The binder covers a patch of 7,8-dihydroneopterin aldolase from Chlorobiaceae made of strands, a short helix and neighbouring loops, where nonpolar side chains lie among arginines and glutamates. It meets this surface mainly with its second and third helices.

Target sequence: MKLHHRSCIRLVNAVFYARHGVHEEERRLGGRYEVDAELFFDSTEAAAADDLLKTIDYGQAYTIISEVMIAGEPAALIETLAARAAARLIEELALAEKVTVKVRKRALPLGGLCDYAEAEHVIERH

Starting binder, 75 residues: GADRELRRLIRAFREAIAAGDDDELYVTLFEQITVQLVMHKDLDPDLRREAEELIEEMRDEFVRRLERYLRRARQ

In silico complex, binder last:
Amino acid sequence: MKLHHRSCIRLVNAVFYARHGVHEEERRLGGRYEVDAELFFDSTEAAAADDLLKTIDYGQAYTIISEVMIAGEPAALIETLAARAAARLIEELALAEKVTVKVRKRALPLGGLCDYAEAEHVIERH
Amino acid sequence: GADRELRRLIRAFREAIAAGDDDELYVTLFEQITVQLVMHKDLDPDLRREAEELIEEMRDEFVRRLERYLRRARQ
């Protein structure tokens, strides 16, 4: 019997202090952003061979996310950040068949209680 | 008003800095001050400057304390 293996590598709650937002003040002062990423890939060869070259490099995934959040262009919307990160991940991690990125913004300037705002972006290779 | 609330937060934050033993409180107060600065355009100018300078001064420590708090919370 031949089995098809599918695996997911997750980065959970990668935390960044970064300068984004619609308000000039929040771009100047910075704020806390939290990022989750899920990277789905065909793990049939990795399961058979225990070969690092046949899996997702989560260190590279973290670097890509860090570049988007810290070194990239400021964004007004967290949706934009999630979309940028997901696009970079699917483009640069060739084994990835599907990528989900969530971006959370803490310390919201809303005048009431709300723990965070979150945007989720999904890209799937056909 | 907004000035009185910000003065209260700054005092509490300076006390949390001096005490040095509550990373969660430090992180919370740092972020609350930042929120006030974003929400309120009409703050007393001297008070705004004091708060922004304090946030700038303590930003690197915020990152260190946030990391420490999150590591403990995971245990």

All structures and outcomes here come from prediction, and none from experiment. Each mutant is made from, and compared with, the reference, meaning the best design so far. Substitutions are always in the binder.

## Mutant 1: position 35

Threonine in place of Val35 is predicted to be harmless. This second-helix valine rests against the target's Ala107 and Leu108. The similarly sized threonine hydrogen-bonds to the Ala107 backbone and touches Pro109, while binder Arg59 loses a hydrogen bond to the target's Leu29 backbone. The changes may offset each other, and valine stays.

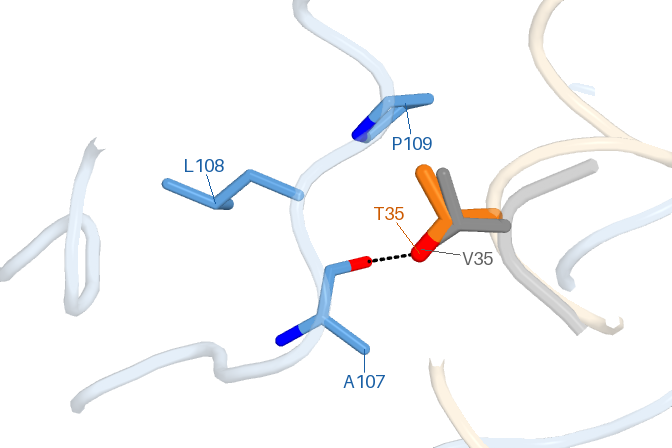
Threonine in place of Val35 beside Ala107, Leu108 and Pro109, with the old side chain gray, the new one orange and target residues blue. In every panel, a dashed line is a polar contact in that particular model; only those that persist from model to model count as bonds in the text.

## Mutant 2: positions 37 and 59

With tyrosine in place of both Leu37 and Arg59, predicted binding is greatly reduced. In the reference, both contact the target's Leu29, and Arg59, in the third helix, also lies against its Tyr17. The mutant cannot be placed reliably, so neither ring can be singled out, and both are dropped.

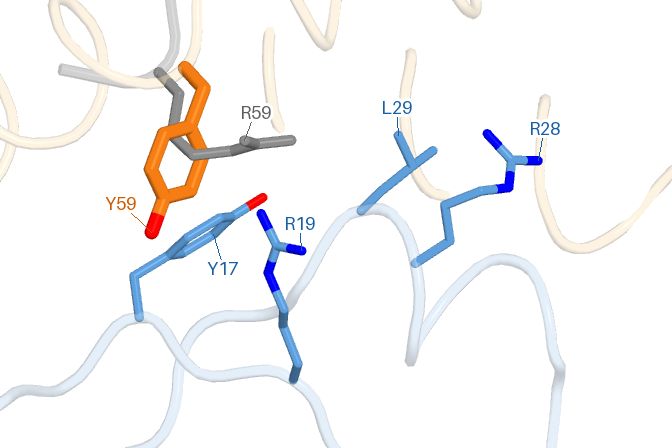
Tyrosine in place of Arg59, with target Tyr17, Arg19, Arg28 and Leu29.

## Mutant 3: positions 31 and 41

Arginine in place of Glu31 and tyrosine in place of Lys41 are predicted to be very harmful together. Glu31 forms a salt bridge with the target's Arg32, and Lys41, in a loop, forms one with its Glu25. No dependable pose emerges, plausibly because both bridges go and a positive charge would face Arg32. The reference stands.

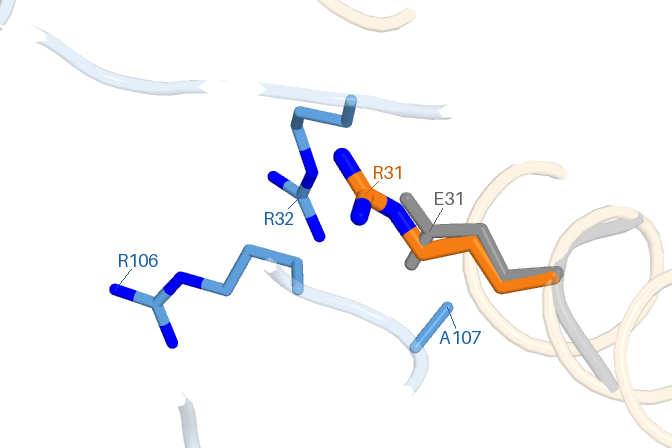
Arginine in place of Glu31, overlaid on the reference pose, with target Arg32, Arg106 and Ala107.

## Mutant 4: position 34

Isoleucine in place of Thr34 is predicted to strengthen binding. Both side chains reach from the second helix to the target's Leu29, but a larger, wholly nonpolar one probably suits a leucine better. Although binder Val38 loses contact with the target's Glu25, this mutant becomes the reference.

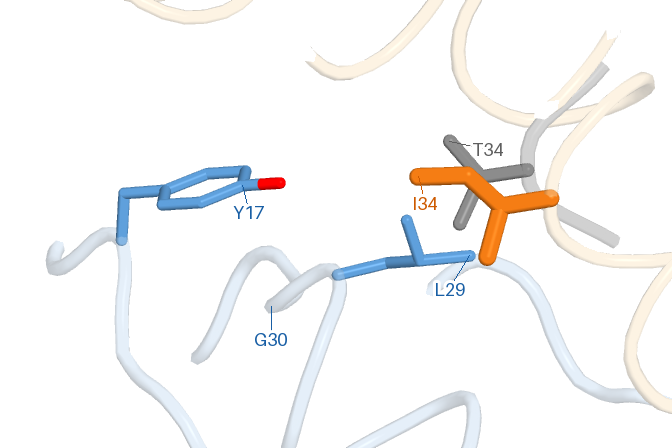
Isoleucine in place of Thr34, with target Tyr17, Leu29 and Gly30.

## Mutant 5: position 58

Glutamine in place of Met58 leaves predicted binding unchanged. Neither residue makes lasting contact with the target from this third-helix position, and binder Val35 slipping off the target's Leu108 has no evident cost. Methionine is retained.

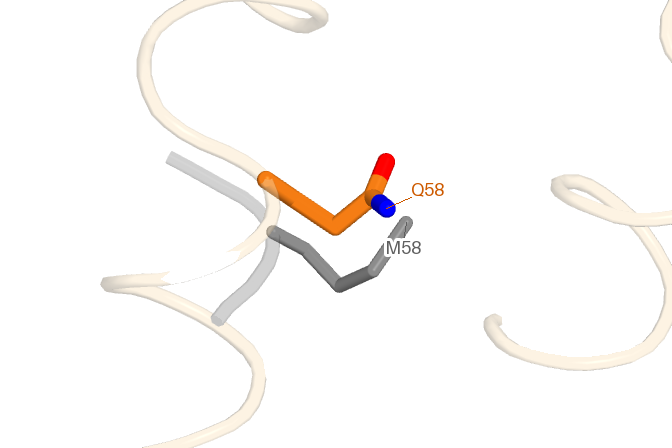
Glutamine in place of Met58, with no target residue near enough to draw.

## Mutant 6: position 16

For valine in place of Ala16, the predicted effect is neutral. This first-helix position is away from the interface, so the added bulk meets nothing on the target. Alanine stays.

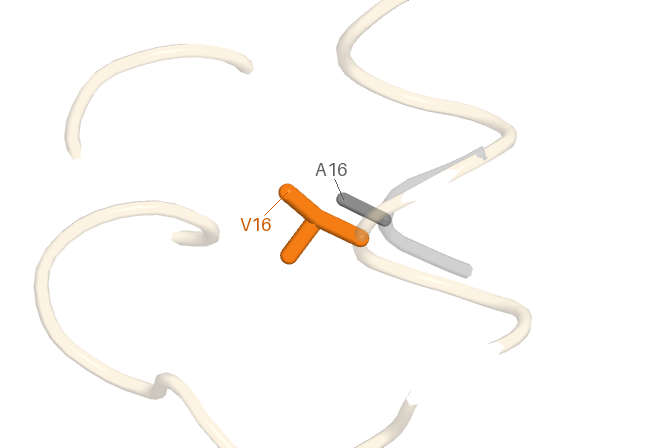
Valine in place of Ala16, too far from the target for any of its residues to appear.

## Mutant 7: positions 12 and 34

Leucine in place of Ala12, with valine in place of Ile34, is predicted to weaken binding. Position 12 stays clear of the target, while Val34 still touches its Leu29 with one carbon fewer. Thinner packing there is a likely cause, though an indirect effect of Leu12 is possible. Neither is kept.

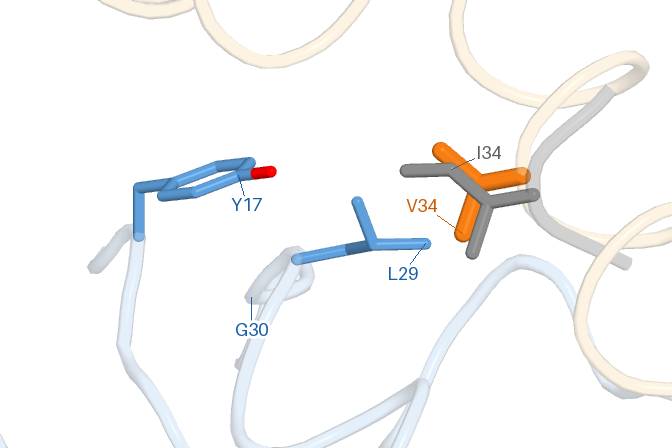
Valine in place of Ile34, with target Tyr17, Leu29 and Gly30.

## Mutant 8: position 37

Alanine in place of Leu37 is predicted to be harmless. In this reference the leucine only grazes the target's Glu25 and Leu29, as does alanine, so its bulk seems dispensable. Other contacts shift, including a new hydrogen bond from binder Lys41 to the target's His23, without net gain. Leucine remains.

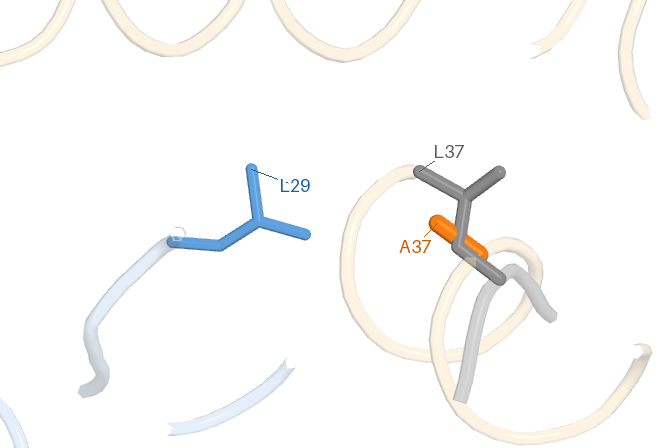
Alanine in place of Leu37, with target Leu29.

## Mutant 9: positions 38 and 70

Serine in place of Val38 and lysine in place of Leu70 have a negative predicted effect. Serine keeps the valine's contacts with the target's His23 and Pro109 but misses Glu26. Lysine, late in the third helix, still meets the target's Val15. Both reduce nonpolar character, which may outweigh new polar contacts from binder Lys41 and Arg48. The pair is discarded.

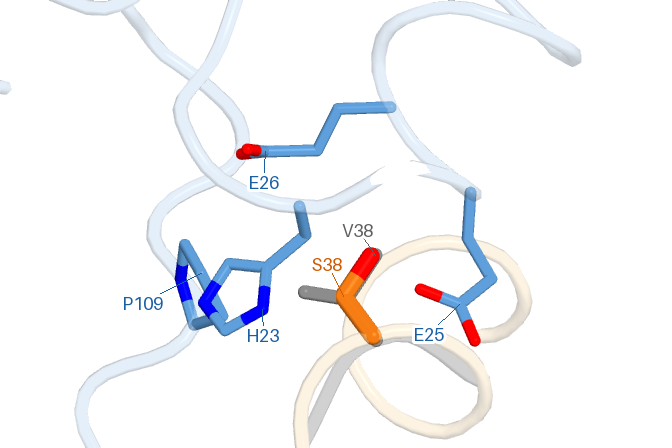
Serine in place of Val38, with target His23, Glu25, Glu26 and Pro109.

## Mutant 10: position 37

Asparagine in place of Leu37 is predicted to weaken binding sharply. No trustworthy pose results, which the leucine's faint contacts do not explain. Since alanine is tolerated, asparagine's polarity or poor fit to a helix may be responsible. Leucine stays.

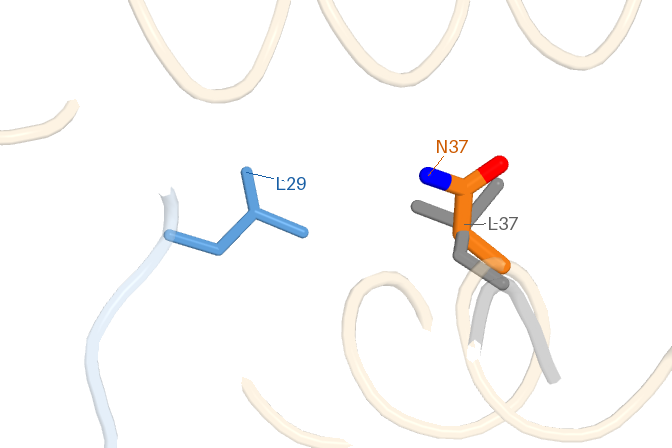
Asparagine in place of Leu37, with target Leu29.

## Mutant 11: positions 66 and 70

Predicted binding is much reduced with glutamate in place of Leu66 and threonine in place of Leu70. Glutamate keeps the leucine's contact with the target's Arg32 and adds a salt bridge, but threonine no longer reaches its Val15. The new charge pair apparently cannot make up for removing two leucines from the third helix, and the reference stands.

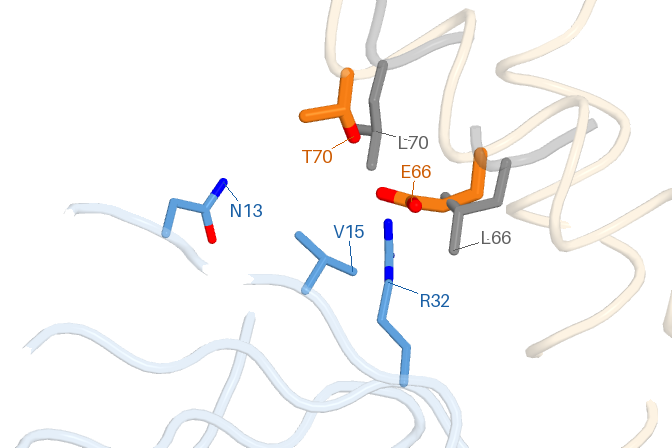
Glutamate in place of Leu66 and threonine in place of Leu70, with target Asn13, Val15 and Arg32.

## Mutant 12: positions 39 and 70

Alanine in place of Met39, combined with valine in place of Leu70, is predicted to be harmful. Methionine, late in the second helix, spans the target's Pro109 and Gly111, whereas alanine reaches only Pro109. Valine falls short of the target's Val15. Either shortening could be responsible, and neither is adopted.

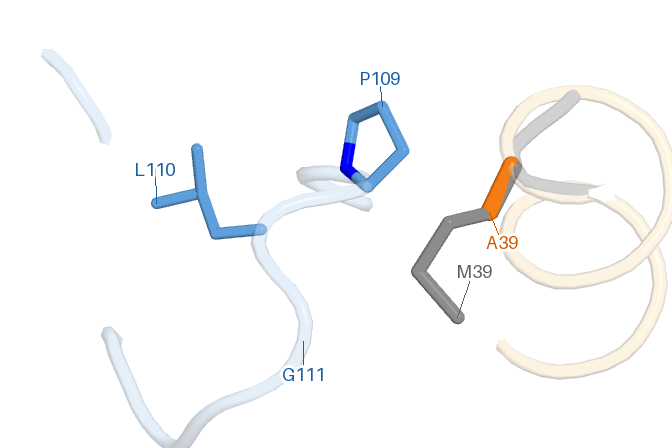
Alanine in place of Met39, with target Pro109, Leu110 and Gly111.

## Mutant 13: positions 35 and 74

Leucine in place of Val35 and glutamate in place of Arg74 reduce predicted binding. Leucine adds the target's Pro109 to the valine's contacts, but binder Met39 loses Gly111. Near the binder's end, glutamate gives up the arginine's hydrogen bond to the target's Asn13 backbone. Crowding or that lost bond might explain the result, and both substitutions are dropped.

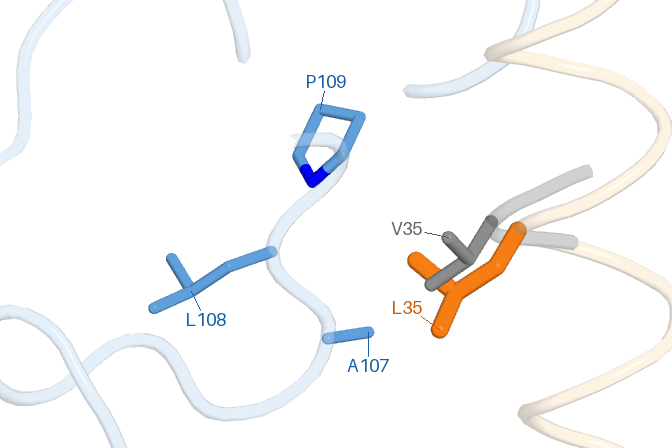
Leucine in place of Val35, with target Ala107, Leu108 and Pro109.

## Mutant 14: positions 30 and 56

Tyrosine in place of Phe30 and isoleucine in place of Glu56 are predicted to be helpful. Tyrosine preserves the ring's contact with the target's Tyr17 and adds a hydrogen bond to it. Where glutamate only brushed the target's Arg28 and Leu29, isoleucine settles against Leu29 from the third helix. Binder Arg48 also gains a salt bridge with the target's Glu25. The contributions cannot be separated, and both substitutions enter the reference.

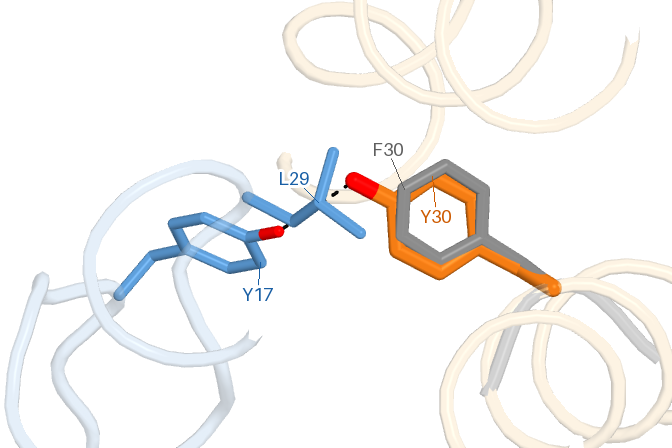
Tyrosine in place of Phe30, with target Tyr17 and Leu29.

## Mutant 15: positions 35 and 39

With lysine in place of Val35 and leucine in place of Met39, the predicted effect is strongly negative. Lysine loses the valine's contact with the target's Ala107 and only skims Leu108, Leu110 and Gly112. Leucine keeps Pro109 but trades Gly111 for Leu110. A long, charged side chain may suit this largely nonpolar loop poorly, though leucine could share the cost. Neither is kept.

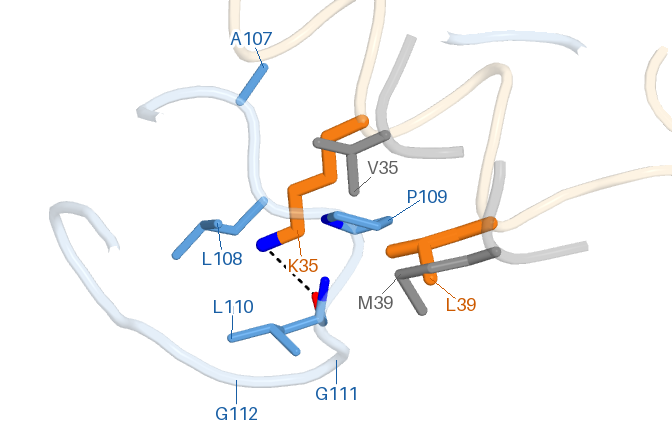
Lysine in place of Val35 and leucine in place of Met39, with the target loop from Ala107 to Gly112.

## Mutant 16: positions 59 and 74

Predicted binding is improved by glutamate in place of Arg59 and tyrosine in place of Arg74. Arg59 hydrogen-bonds to the target backbone at Arg28 and Leu29 but sits near the like-charged Arg19. Glutamate gives up those bonds, keeps the contact with Tyr17 and forms a salt bridge with Arg19. Tyr74 hydrogen-bonds to the target's Asn13, which the arginine hardly reaches in this reference. Either or both may help, and the pair is carried forward.

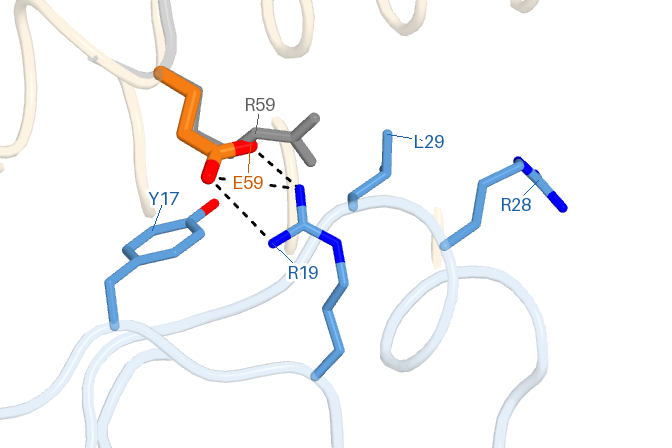
Glutamate in place of Arg59, with target Tyr17, Arg19, Arg28 and Leu29.

## Mutant 17: position 39

Tyrosine in place of Met39 makes no real difference to predicted binding. The ring keeps the target's Pro109 and Gly111 and adds Leu110, while binder Glu31 loses contact with its Ala107. The loop seems to accept a ring without rewarding it, so methionine stays.

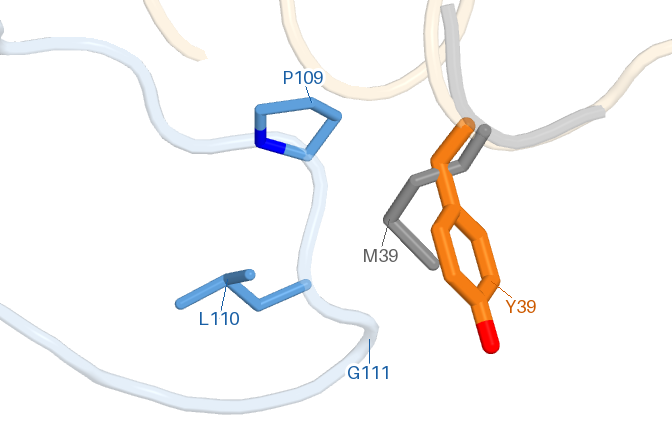
Tyrosine in place of Met39, with target Pro109, Leu110 and Gly111.

## The resulting design

Mutant 16 is the best overall, carrying Tyr30, Ile34, Ile56, Glu59 and Tyr74. Its interface is modelled with confidence, and its predicted binding is far better than the starting binder's.

Final sequence: GADRELRRLIRAFREAIAAGDDDELYVTLYEQIIVQLVMHKDLDPDLRREAEELIIEMEDEFVRRLERYLRRAYQ

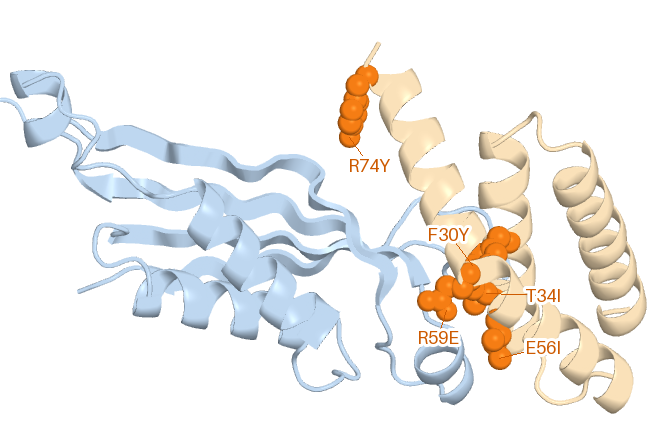
The final complex, with the target pale blue, the binder pale orange and side chains that differ from the start as orange spheres.

## What the target wants

The predictions favor nonpolar and aromatic cover for the target's Leu29 and Tyr17. Binder Ile55 and Ile56 meet Leu29, while Tyr30, Phe62 and Val63 surround Tyr17. Isoleucine at 34 is the only gain isolated by a single substitution, although it is not among the steady contacts in the final model. Along the target's Ala107 to Gly111 loop, the predictions favor compact side chains at binder positions 35 and 38 and a large one, methionine or tyrosine, at 39.

Favored designs also pair opposite charges: binder Glu31, Glu52 and Glu59 with the target's Arg32, Arg28 and Arg19, and binder Lys41 and Arg48 with its Glu25. At the far end, they keep leucine at 66 and 70, with Tyr74 hydrogen-bonding to the target's Asn13.

Asparagine at 37 is predicted to be harmful on its own. Paired substitutions give less certain warnings against shorter or charged residues at 70, serine at 38, lysine at 35, and removing the salt bridges at 31 and 41.